# Designing an antibody Fv against a HEAT repeat domain-containing protein

Target, from the Patescibacteria group: MQNSLDFLYSRLERYLKQVGMVYKKGEFEKITFSKGYYWSAVKELQDSEKLFLKNIPGIKKSLLISLGEEKSAKRKSFTLHLLGWSRDYIVIPKVLTSYFKDRNISVANAAARAFFPMFASGKTNLPLEKVLKLLGRRNKYLKNKALGILAFSNRNDLLRIKKTVRLSYLKHLLDSGEPMISEPAKLLFQKISRIRS

Starting Fv (heavy chain H: and light chain L:, each numbered sequentially): VH: EVQLVESGAEVVKPGASVKMSCKASGYTFTIFDIHWIKQTPGQGLEWIGAIDTDDGDTSYTQKFKVKATLTSDKSSSTAYMQLSSLTSEDSAVYFCARFPEPWESDKDYWGQGTSVTVSS VL: DIVMTQSPASLTVSLGQRATISCRASKSVDDDDDSDLHWYQQRPGQPPKLLIYLASNLASGVPARFNGSGSGTDFTLNIHPVEEEDAATYYCQHSDPFLSTFGSGTKLEIK

Predicted structure:
């Protein structure tokens, strides 16, 4: 199992570098998801995603054991990323959200990135408390993911968010000079403003 | 109005255990952690630990990992701390607190303190 | 665990003067562009109250005469001008998602 896991980690590392290159070119629409997992519109990315989708569901328990025993932040991050293709929408969302508060930015980011397609595809409920803890992190990538998750919430959850997040804080995020923060904050603000209680 | 109300003073014998409570009101209990702080004359404030009131996950300072046990009850919006194997060094005031989160406010909330006296 | 060391342990300051309290962490408490370092005031017989969060931001209702500065391992709380109501013990605190640690405390007396 360890040798096959090292193969998947190596492929994942290459995959994530390719994702970064797509974003650097401004081609954001090519990174897509469906049915609770990333499934991109770019062939070289999709080839890796097919490999993960084929192999990850069958080794889910081994990945969870590895995650619980692992001391390396890098390897934890890789395992959390891979769990995004587990096709388990009962256990894995809870595991991923428990890592949102991890001190290591890369570990928290991996968990949030893997979780987002599950939530945005309607496969799991809003874990409001854990997403708010993610929003409270100062790192712009973590704030971006928290705001994205909140903005994909349904009407009932948007009402909960409106009651919980003070309007002045949301307006402060709108005025950020950082587009990774201000753009998803704008989307969330627009959605909250449209709901009538 | 956010309030944390702690249980009353305890006078206990060495070797016993004590369990104190912190009842929260005025906010959604599961959205904020509850922290516990020990204060003795001459030693100031010592952070004991915190509990995630949503999932029950706990964190402790190494000194208190065996001494203290944190629990909570969502249905009553109450956090608890149990201290075991009490000695005179455990005589102190124990606070519960809710620390601020930037998306809600910059205000902290503290209980009034529970005095524990360990007397032979 | 991080050790937080305050100095001095106590100080006496004349009304209207400046009080300076130092806090040193055993390792850096920085997280991105911010420092996970906070200041609390505790008046006799009361629970602590937050004064300053993230090294330099005043909490709601805290007078502008309180000023926090520093980064990394070295932090300072300044009170100027000192007023009678400022007689209290001051604590620095490091807090991260897992652990929190208070400094040893500094007792401020007004003469």
């Amino acid at each position: 199992m360890q040798n096959s896991l090292d193969f998947l980690y190596s492929r994942l590392e290459r995959y994530l570098k390719q994702v970064g290159m797509v974003y650097k070119k401004g081609e954001f629409e090519k990174i897509t998801f469906s049915k609770g997992y990333y499934w991109s519109a770019v062939k070289e990315l999709q080839d890796s995603e097919k490999l993960f989708l084929k192999n990850i569901p069958g080794i889910k328990k081994s990945l969870l054991i590895s995650l619980g025993e692992e001391k390396s932040a890098k390897r934890k991050s890789f395992t959390l990323h891979l769990l995004g293709w587990s096709r388990d929408y009962i256990v894995i969302p809870k595991v991923l959200t428990s890592y949102f508060k991890d001190r290591n930015i890369s570990v928290a980011n991996a968990a949030a990135r893997a979780f987002f397609p599950m939530f945005a595809s309607g496969k799991t409920n809003l874990p409001l408390e854990k997403v708010l803890k993610l929003l409270g992190r100062r790192n712009k990538y973590l704030k971006n993911k928290a705001l994205g998750i909140l903005a994909f919430s349904n009407r009932n959850d948007l009402l909960r968010i409106k009651k919980t997040v003070r309007l002045s804080y949301l307006k402060h995020l709108l005025d950020s000079g950082e587009p990774m923060i201000s753009e998803p904050a704008k989307l969330l603000f627009q959605k909250i403003s449209r709901i009538r209680s | 109005e956010v309030q944390l109300v702690e249980s009353g003073a305890e006078v206990v014998k060495p070797g016993a255990s004590v369990k104190m409570s912190c009842k929260a009101s005025g906010y959604t209990f599961t959205i904020f952690d509850i922290h516990w702080i020990k204060q003795t004359p001459g030693q100031g404030l010592e952070w004991i630990g915190a509990i995630d009131t949503d999932d029950g996950d706990t964190s402790y300072t190494q000194k208190f990992k065996v001494k203290a046990t944190l629990t909570s009850d969502k249905s009553s919006s109450t956090a608890y701390m149990q201290l075991s194997s009490l000695t005179s060094e455990d005589s102190a005031v124990y606070f519960c607190a809710r620390f601020p989160e930037p998306w809600e406010s910059d205000k902290d909330y503290w209980g009034q303190g529970t005095s524990v006296t360990v007397s032979s | 665990d991080i050790v937080m060391t305050q100095s001095p342990a106590s100080l006496t300051v004349s009304l209207g003067q400046r009080a300076t309290i130092s806090c040193r962490a055993s390792k850096s408490v920085d997280d991105d562009d911010d420092s996970d370092l906070h200041w609390y005031q505790q008046r006799p017989g009361q629970p602590p109250k937050l004064l300053i969060y993230l090294a330099s931001n005043l909490a709601s209702g805290v007078p502008a005469r309180f000023n926090g500065s520093g980064s990394g391992t070295d932090f300072t709380l300044n009170i100027h001008p000192v007023e009678e109501e400022d007689a209290a013990t001051y604590y620095c605190q490091h807090s991260d998602p897992f652990l929190s640690t208070f400094g040893s405390g500094t007792k401020l007396e007004i003469k």

All structures and binding outcomes here were predicted by modelling, not measured.

## Step 1: I to E at position H:31, L to Q at position L:54

H:I31, in CDR-H1, grazed target E129, L132 and T164, while L:L54, in CDR-L2, rested against target R138. For predicted binding, this pair of changes was highly detrimental. No reliable complex emerged. A carboxylate near E129 may have been repelled, though the light-chain change could also have contributed.

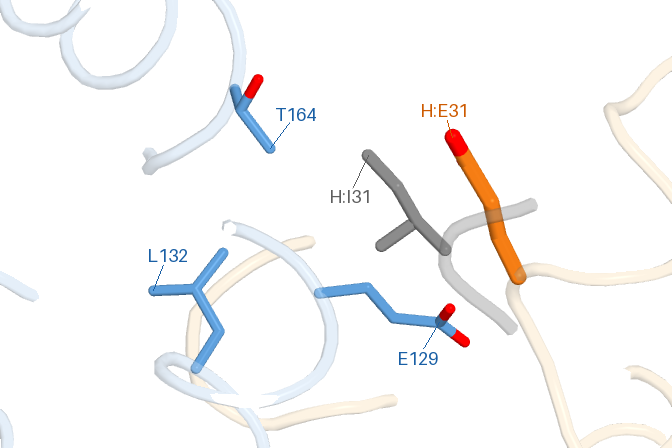
I to E at position H:31 near E129, L132 and T164, with the old side chain gray, the new one orange and target residues blue. Dashes in these pictures mark polar contacts in a single prediction; only those that persist from model to model count as bonds in the text.

## Step 2: D to Y at position H:55, D to N at position L:31

H:D55, in CDR-H2, formed a salt bridge with target K130, and L:D31, in CDR-L1, brushed R138. The changes made predicted binding weaker. H:Y55 lay against K94 and K130 and hydrogen-bonded to T97, while L:N31 still brushed R138. H:E101 gained a salt bridge, but H:D52, H:D54 and H:D57 lost theirs to K133, K130 and K101, respectively. These lysines probably favored acidic partners.

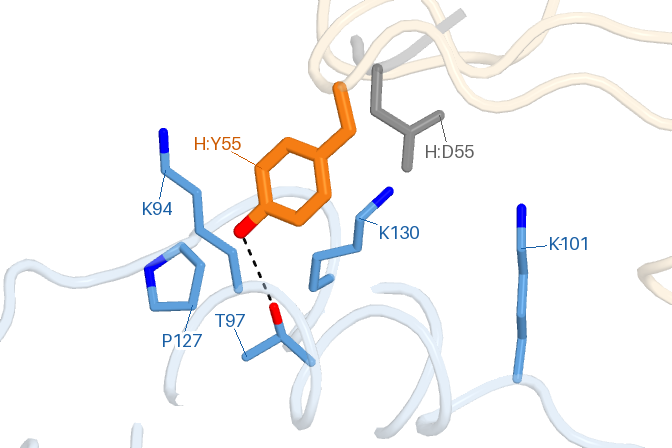
D to Y at position H:55, with target K94, T97, K101 and K130.

## Step 3: S to A at position H:105

H:S105, in CDR-H3, only skimmed target R166. In the computational screen, alanine was predicted to weaken binding. It made no lasting target contact. So small a difference hardly explained the result, although the hydroxyl may have supported the loop's shape.

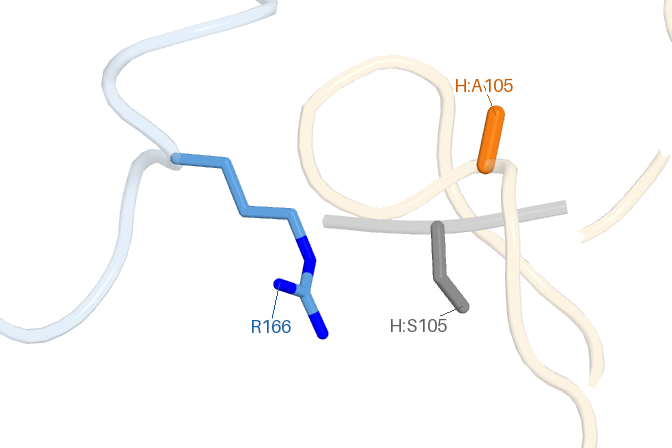
S to A at position H:105, with target R166.

## Step 4: I to F at position H:31, D to G at position L:36

H:I31 sat at the edge of target E129, L132 and T164, and L:D36, in CDR-L1, formed a salt bridge with R138. With both changes, predicted binding went up sharply, and this became the running best.

H:F31 packed against L128, E129, L132 and T164, and H:T30 gained a hydrogen bond to E129. H:D33 and H:D52 no longer sat close to that like charge. L:G36 gave up the salt bridge. The ring plausibly filled a largely nonpolar patch, but this step could not separate the two changes.

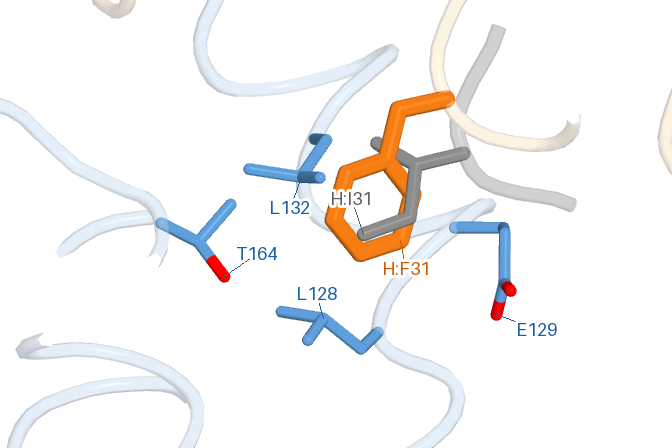
I to F at position H:31, with target L128, E129, L132 and T164.

## Step 5: T to N at position H:30, D to E at position L:33

H:T30 hydrogen-bonded to and packed against target E129, while L:D33 lightly touched R138 and N139. The pair sent predicted binding down versus the running best. H:N30 kept the hydrogen bond without the packing, and L:E33 met I181 instead. H:E104 also lost its backbone hydrogen bond to R166. These losses may have outweighed the contacts gained.

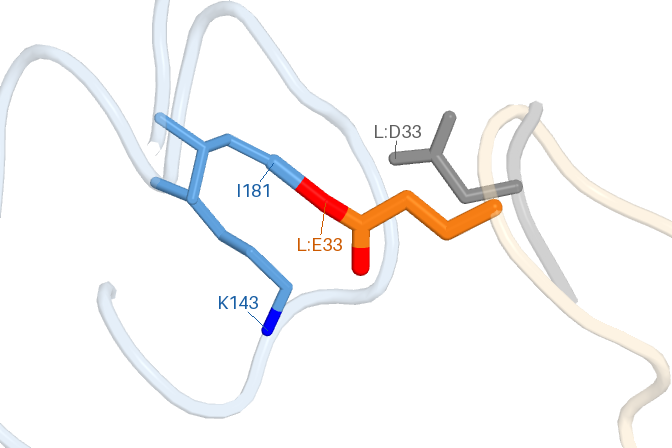
D to E at position L:33, with target K143 and I181 and the old binder overlaid on the new pose.

## Step 6: D to E at position L:34

L:D34, in CDR-L1, lay against target R138. As far as modelled binding went, glutamate was beneficial, giving a new running best. L:E34 still packed there, while L:S95 gained a backbone hydrogen bond to R138 and H:D57 settled against K101. The longer side chain may have eased the fit, though both contacts had also appeared in step 5 without a net gain.

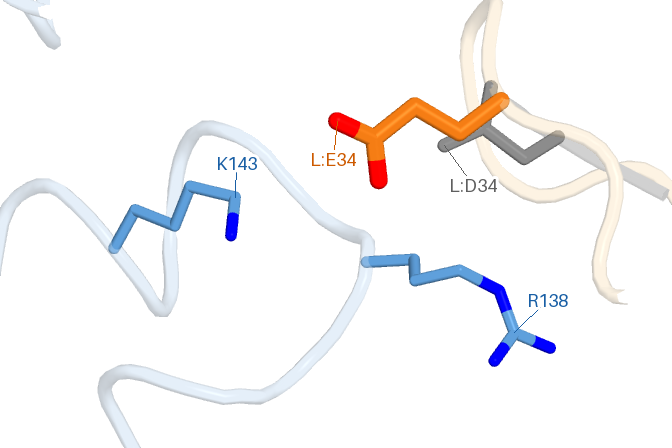
D to E at position L:34, with target R138 and K143.

## Step 7: W to F at position H:103, S to A at position H:105

H:W103, in CDR-H3, nestled against target L132, L135, T164, V165 and Y169 and shared a backbone hydrogen bond with R166. H:S105 grazed R166. Together, the changes made predicted binding much weaker. H:F103 kept these contacts except L135, H:A105 still grazed R166, and L:D31 lost a salt bridge to R138. Alanine had already hurt alone, so the smaller ring was not necessarily responsible.

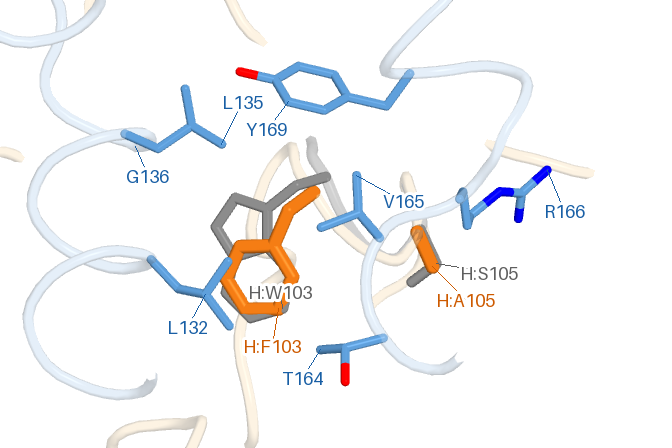
W to F at position H:103 and S to A at position H:105, with target L132, L135, R166 and Y169.

## Step 8: D to L at position H:33, D to T at position H:54

H:D33 formed a salt bridge with target K133, and H:D54 pressed against the like-charged E129. The screen predicted that these changes would weaken binding. H:T54 removed the repulsion and hydrogen-bonded to K133, but H:L33 could only pack against that lysine. H:T30 lost its hold on E129, and H:D52 exchanged its K101 salt bridge for one with K130. Disturbing this polar network probably cost more than it relieved.

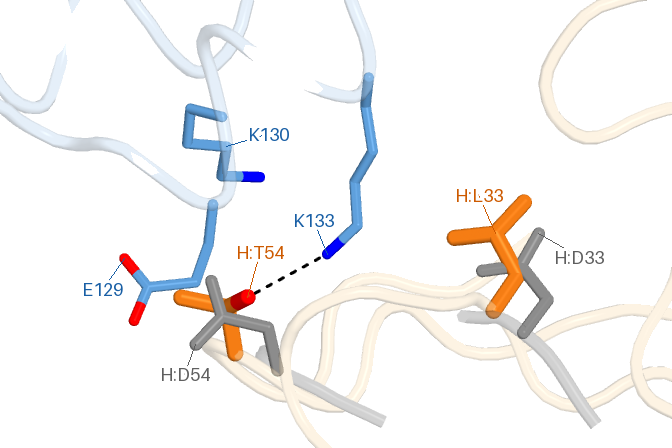
D to L at position H:33 and D to T at position H:54, with target E129, K130 and K133.

## Step 9: P to Y at position H:102, W to I at position H:103

H:P102 rested on target Y169, and H:W103 filled the hydrophobic patch beside it. Predicted binding fell steeply with this pair, and the model found no dependable placement. Losing proline's rigidity, the aromatic ring at H:103, or both could have unseated CDR-H3.

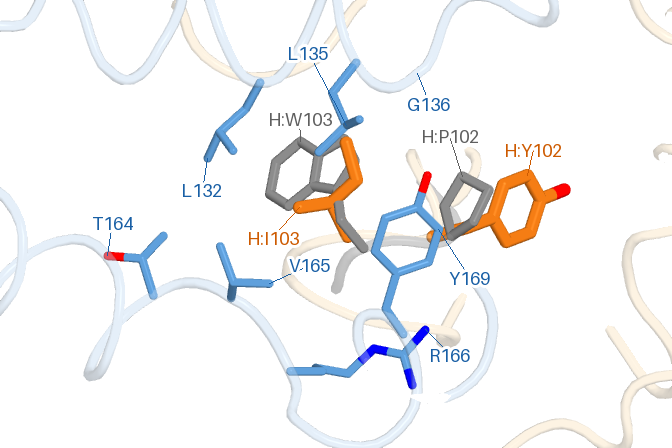
P to Y at position H:102 and W to I at position H:103, with target L132, L135 and Y169.

## Step 10: W to I at position H:103, E to D at position H:104

H:W103 covered the patch around target L132 and Y169, while H:E104 made a backbone hydrogen bond to R166. These changes left predicted binding far below the running best, again without a trustworthy complex. Isoleucine was common to this step and the previous one, suggesting that it could not replace a broad ring, though it was never tested alone.

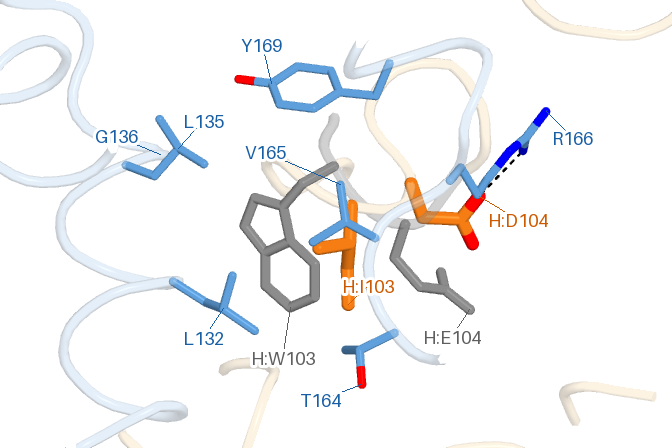
W to I at position H:103 and E to D at position H:104, with target L132, R166 and Y169.

## Step 11: P to I at position H:100, W to F at position H:103

H:P100, in CDR-H3, had no persistent target contact, whereas H:W103 lay across L132, L135, T164, V165 and Y169. For predicted binding, the combination was beneficial, and it became the running best.

H:F103 kept the R166 backbone bond and the packing, except that G136 replaced T164. H:E104 traded its R166 bond for packing against T164, and H:D106 gained a salt bridge to R166. H:I100 stayed off the target but may have reshaped the loop. Given step 7, phenylalanine's value seemed to depend on its neighbors.

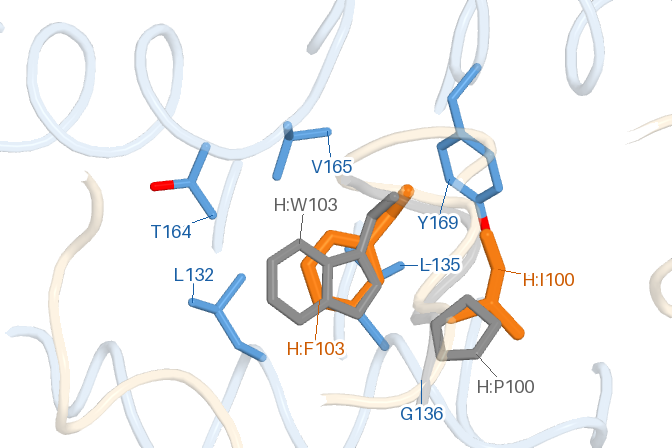
P to I at position H:100 and W to F at position H:103, with target L132, L135, G136 and Y169.

## Step 12: D to E at position L:32

L:D32 lay against target N139 and hydrogen-bonded to the K140 backbone. Glutamate made essentially no difference to predicted binding and was not kept. L:E32 both packed against and hydrogen-bonded to N139, apparently an even exchange.

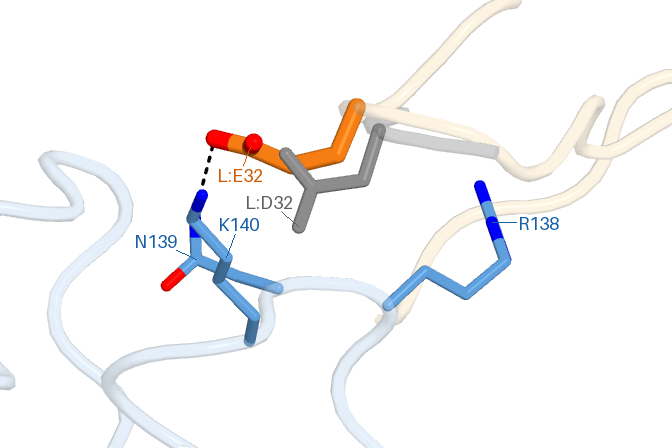
D to E at position L:32, with target R138, N139 and K140.

## Step 13: T to E at position H:30, G to R at position L:36

H:T30 hydrogen-bonded to target E129, and L:G36 was just within reach of R138. In the screen, the pair was predicted to weaken binding greatly. H:E30 now faced E129, L:R36 pressed against R138, and L:S95 lost its bond to R138. Like-charge repulsion at either site, or both, was the likely cause.

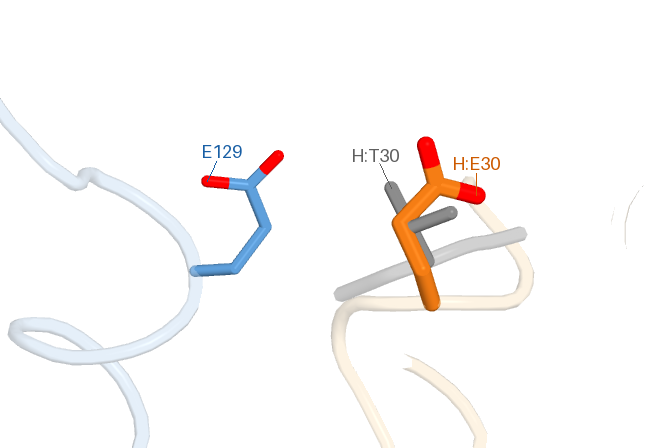
T to E at position H:30, with target E129.

## Step 14: F to S at position H:31

H:F31 covered target L128, E129, L132 and T164. With serine, predicted binding dropped sharply. H:S31 merely brushed E129 and K133, and H:T30 lost its hydrogen bond to E129. This lone change showed that the ring mattered, probably by burying nonpolar surface and steadying CDR-H1.

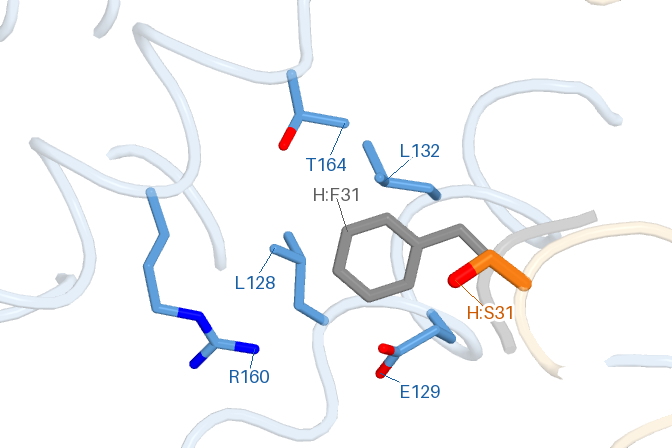
F to S at position H:31, with target L128, E129, L132 and T164.

## Step 15: D to T at position H:54, S to G at position H:105

H:D54 sat against the like-charged target E129, and H:S105 skimmed R166. The changes put predicted binding below the running best. H:T54 packed against E129 and K130 and hydrogen-bonded to K133, but H:T30 lost its E129 bond, as in step 8. H:G105 still skimmed R166, yet the H:D106 salt bridge disappeared, perhaps because glycine loosened the loop.

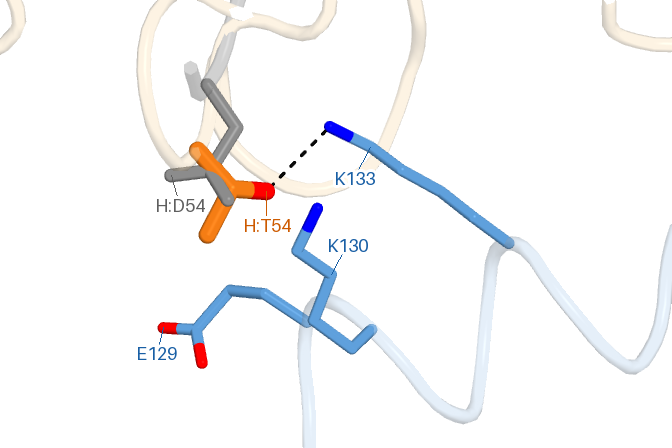
D to T at position H:54, with target E129, K130 and K133.

## Step 16: F to Y at position H:103, E to D at position L:34

H:F103 packed against target L132, L135, G136, V165 and Y169, and L:E34 against R138. As for predicted binding, this pair was strongly detrimental. H:Y103 lost L135 and G136, L:D34 no longer held the target, and the H:D106 salt bridge broke. The hydroxyl may have suited the nonpolar patch poorly, but the other change also reversed an earlier gain.

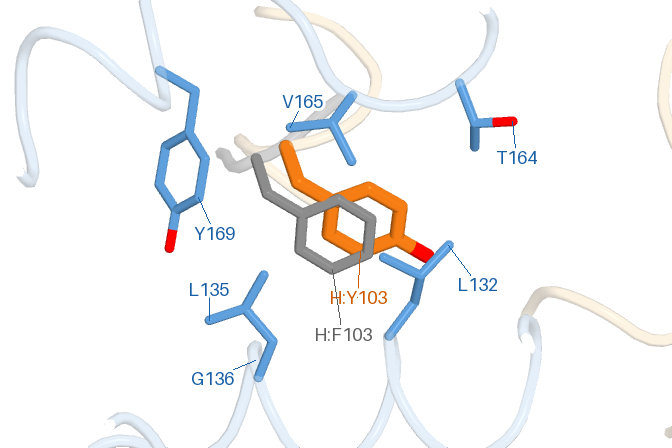
F to Y at position H:103, with target L132, L135, G136 and Y169.

## The final design and what the target wants

The overall best came from step 11 and carried H:F31, H:I100, H:F103, L:E34 and L:G36. It had a confidently modelled interface and was predicted to bind far better than the start.

Final Fv: VH: EVQLVESGAEVVKPGASVKMSCKASGYTFTFFDIHWIKQTPGQGLEWIGAIDTDDGDTSYTQKFKVKATLTSDKSSSTAYMQLSSLTSEDSAVYFCARFIEPFESDKDYWGQGTSVTVSS VL: DIVMTQSPASLTVSLGQRATISCRASKSVDDDDESGLHWYQQRPGQPPKLLIYLASNLASGVPARFNGSGSGTDFTLNIHPVEEEDAATYYCQHSDPFLSTFGSGTKLEIK

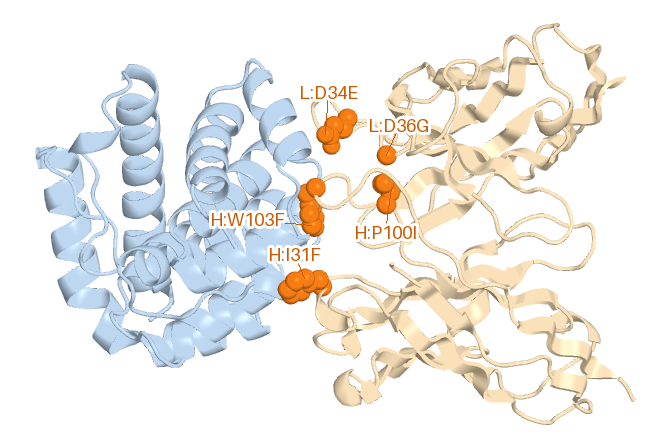
The final complex, with the target pale blue, the binder pale orange and side chains that differ from the start as orange spheres.

The predictions favored aromatic rings on the target's hydrophobic helical surface: H:F31 against L128 and L132, and H:F103, accompanied by H:I100, against L132, L135 and Y169. Around these, they favored keeping the acids H:D33, H:D52, H:D55 and H:D57 toward K101, K130 and K133, and H:D106 toward R166. H:T30 suited E129, while L:D31 and L:E34 suited R138.

They argued against a small polar residue at H:31 and against replacing H:S105, despite its faint contact. On evidence from paired changes only, they also disfavored isoleucine or tyrosine at H:103, threonine at H:54, new acids beside E129 and a positive charge beside R138.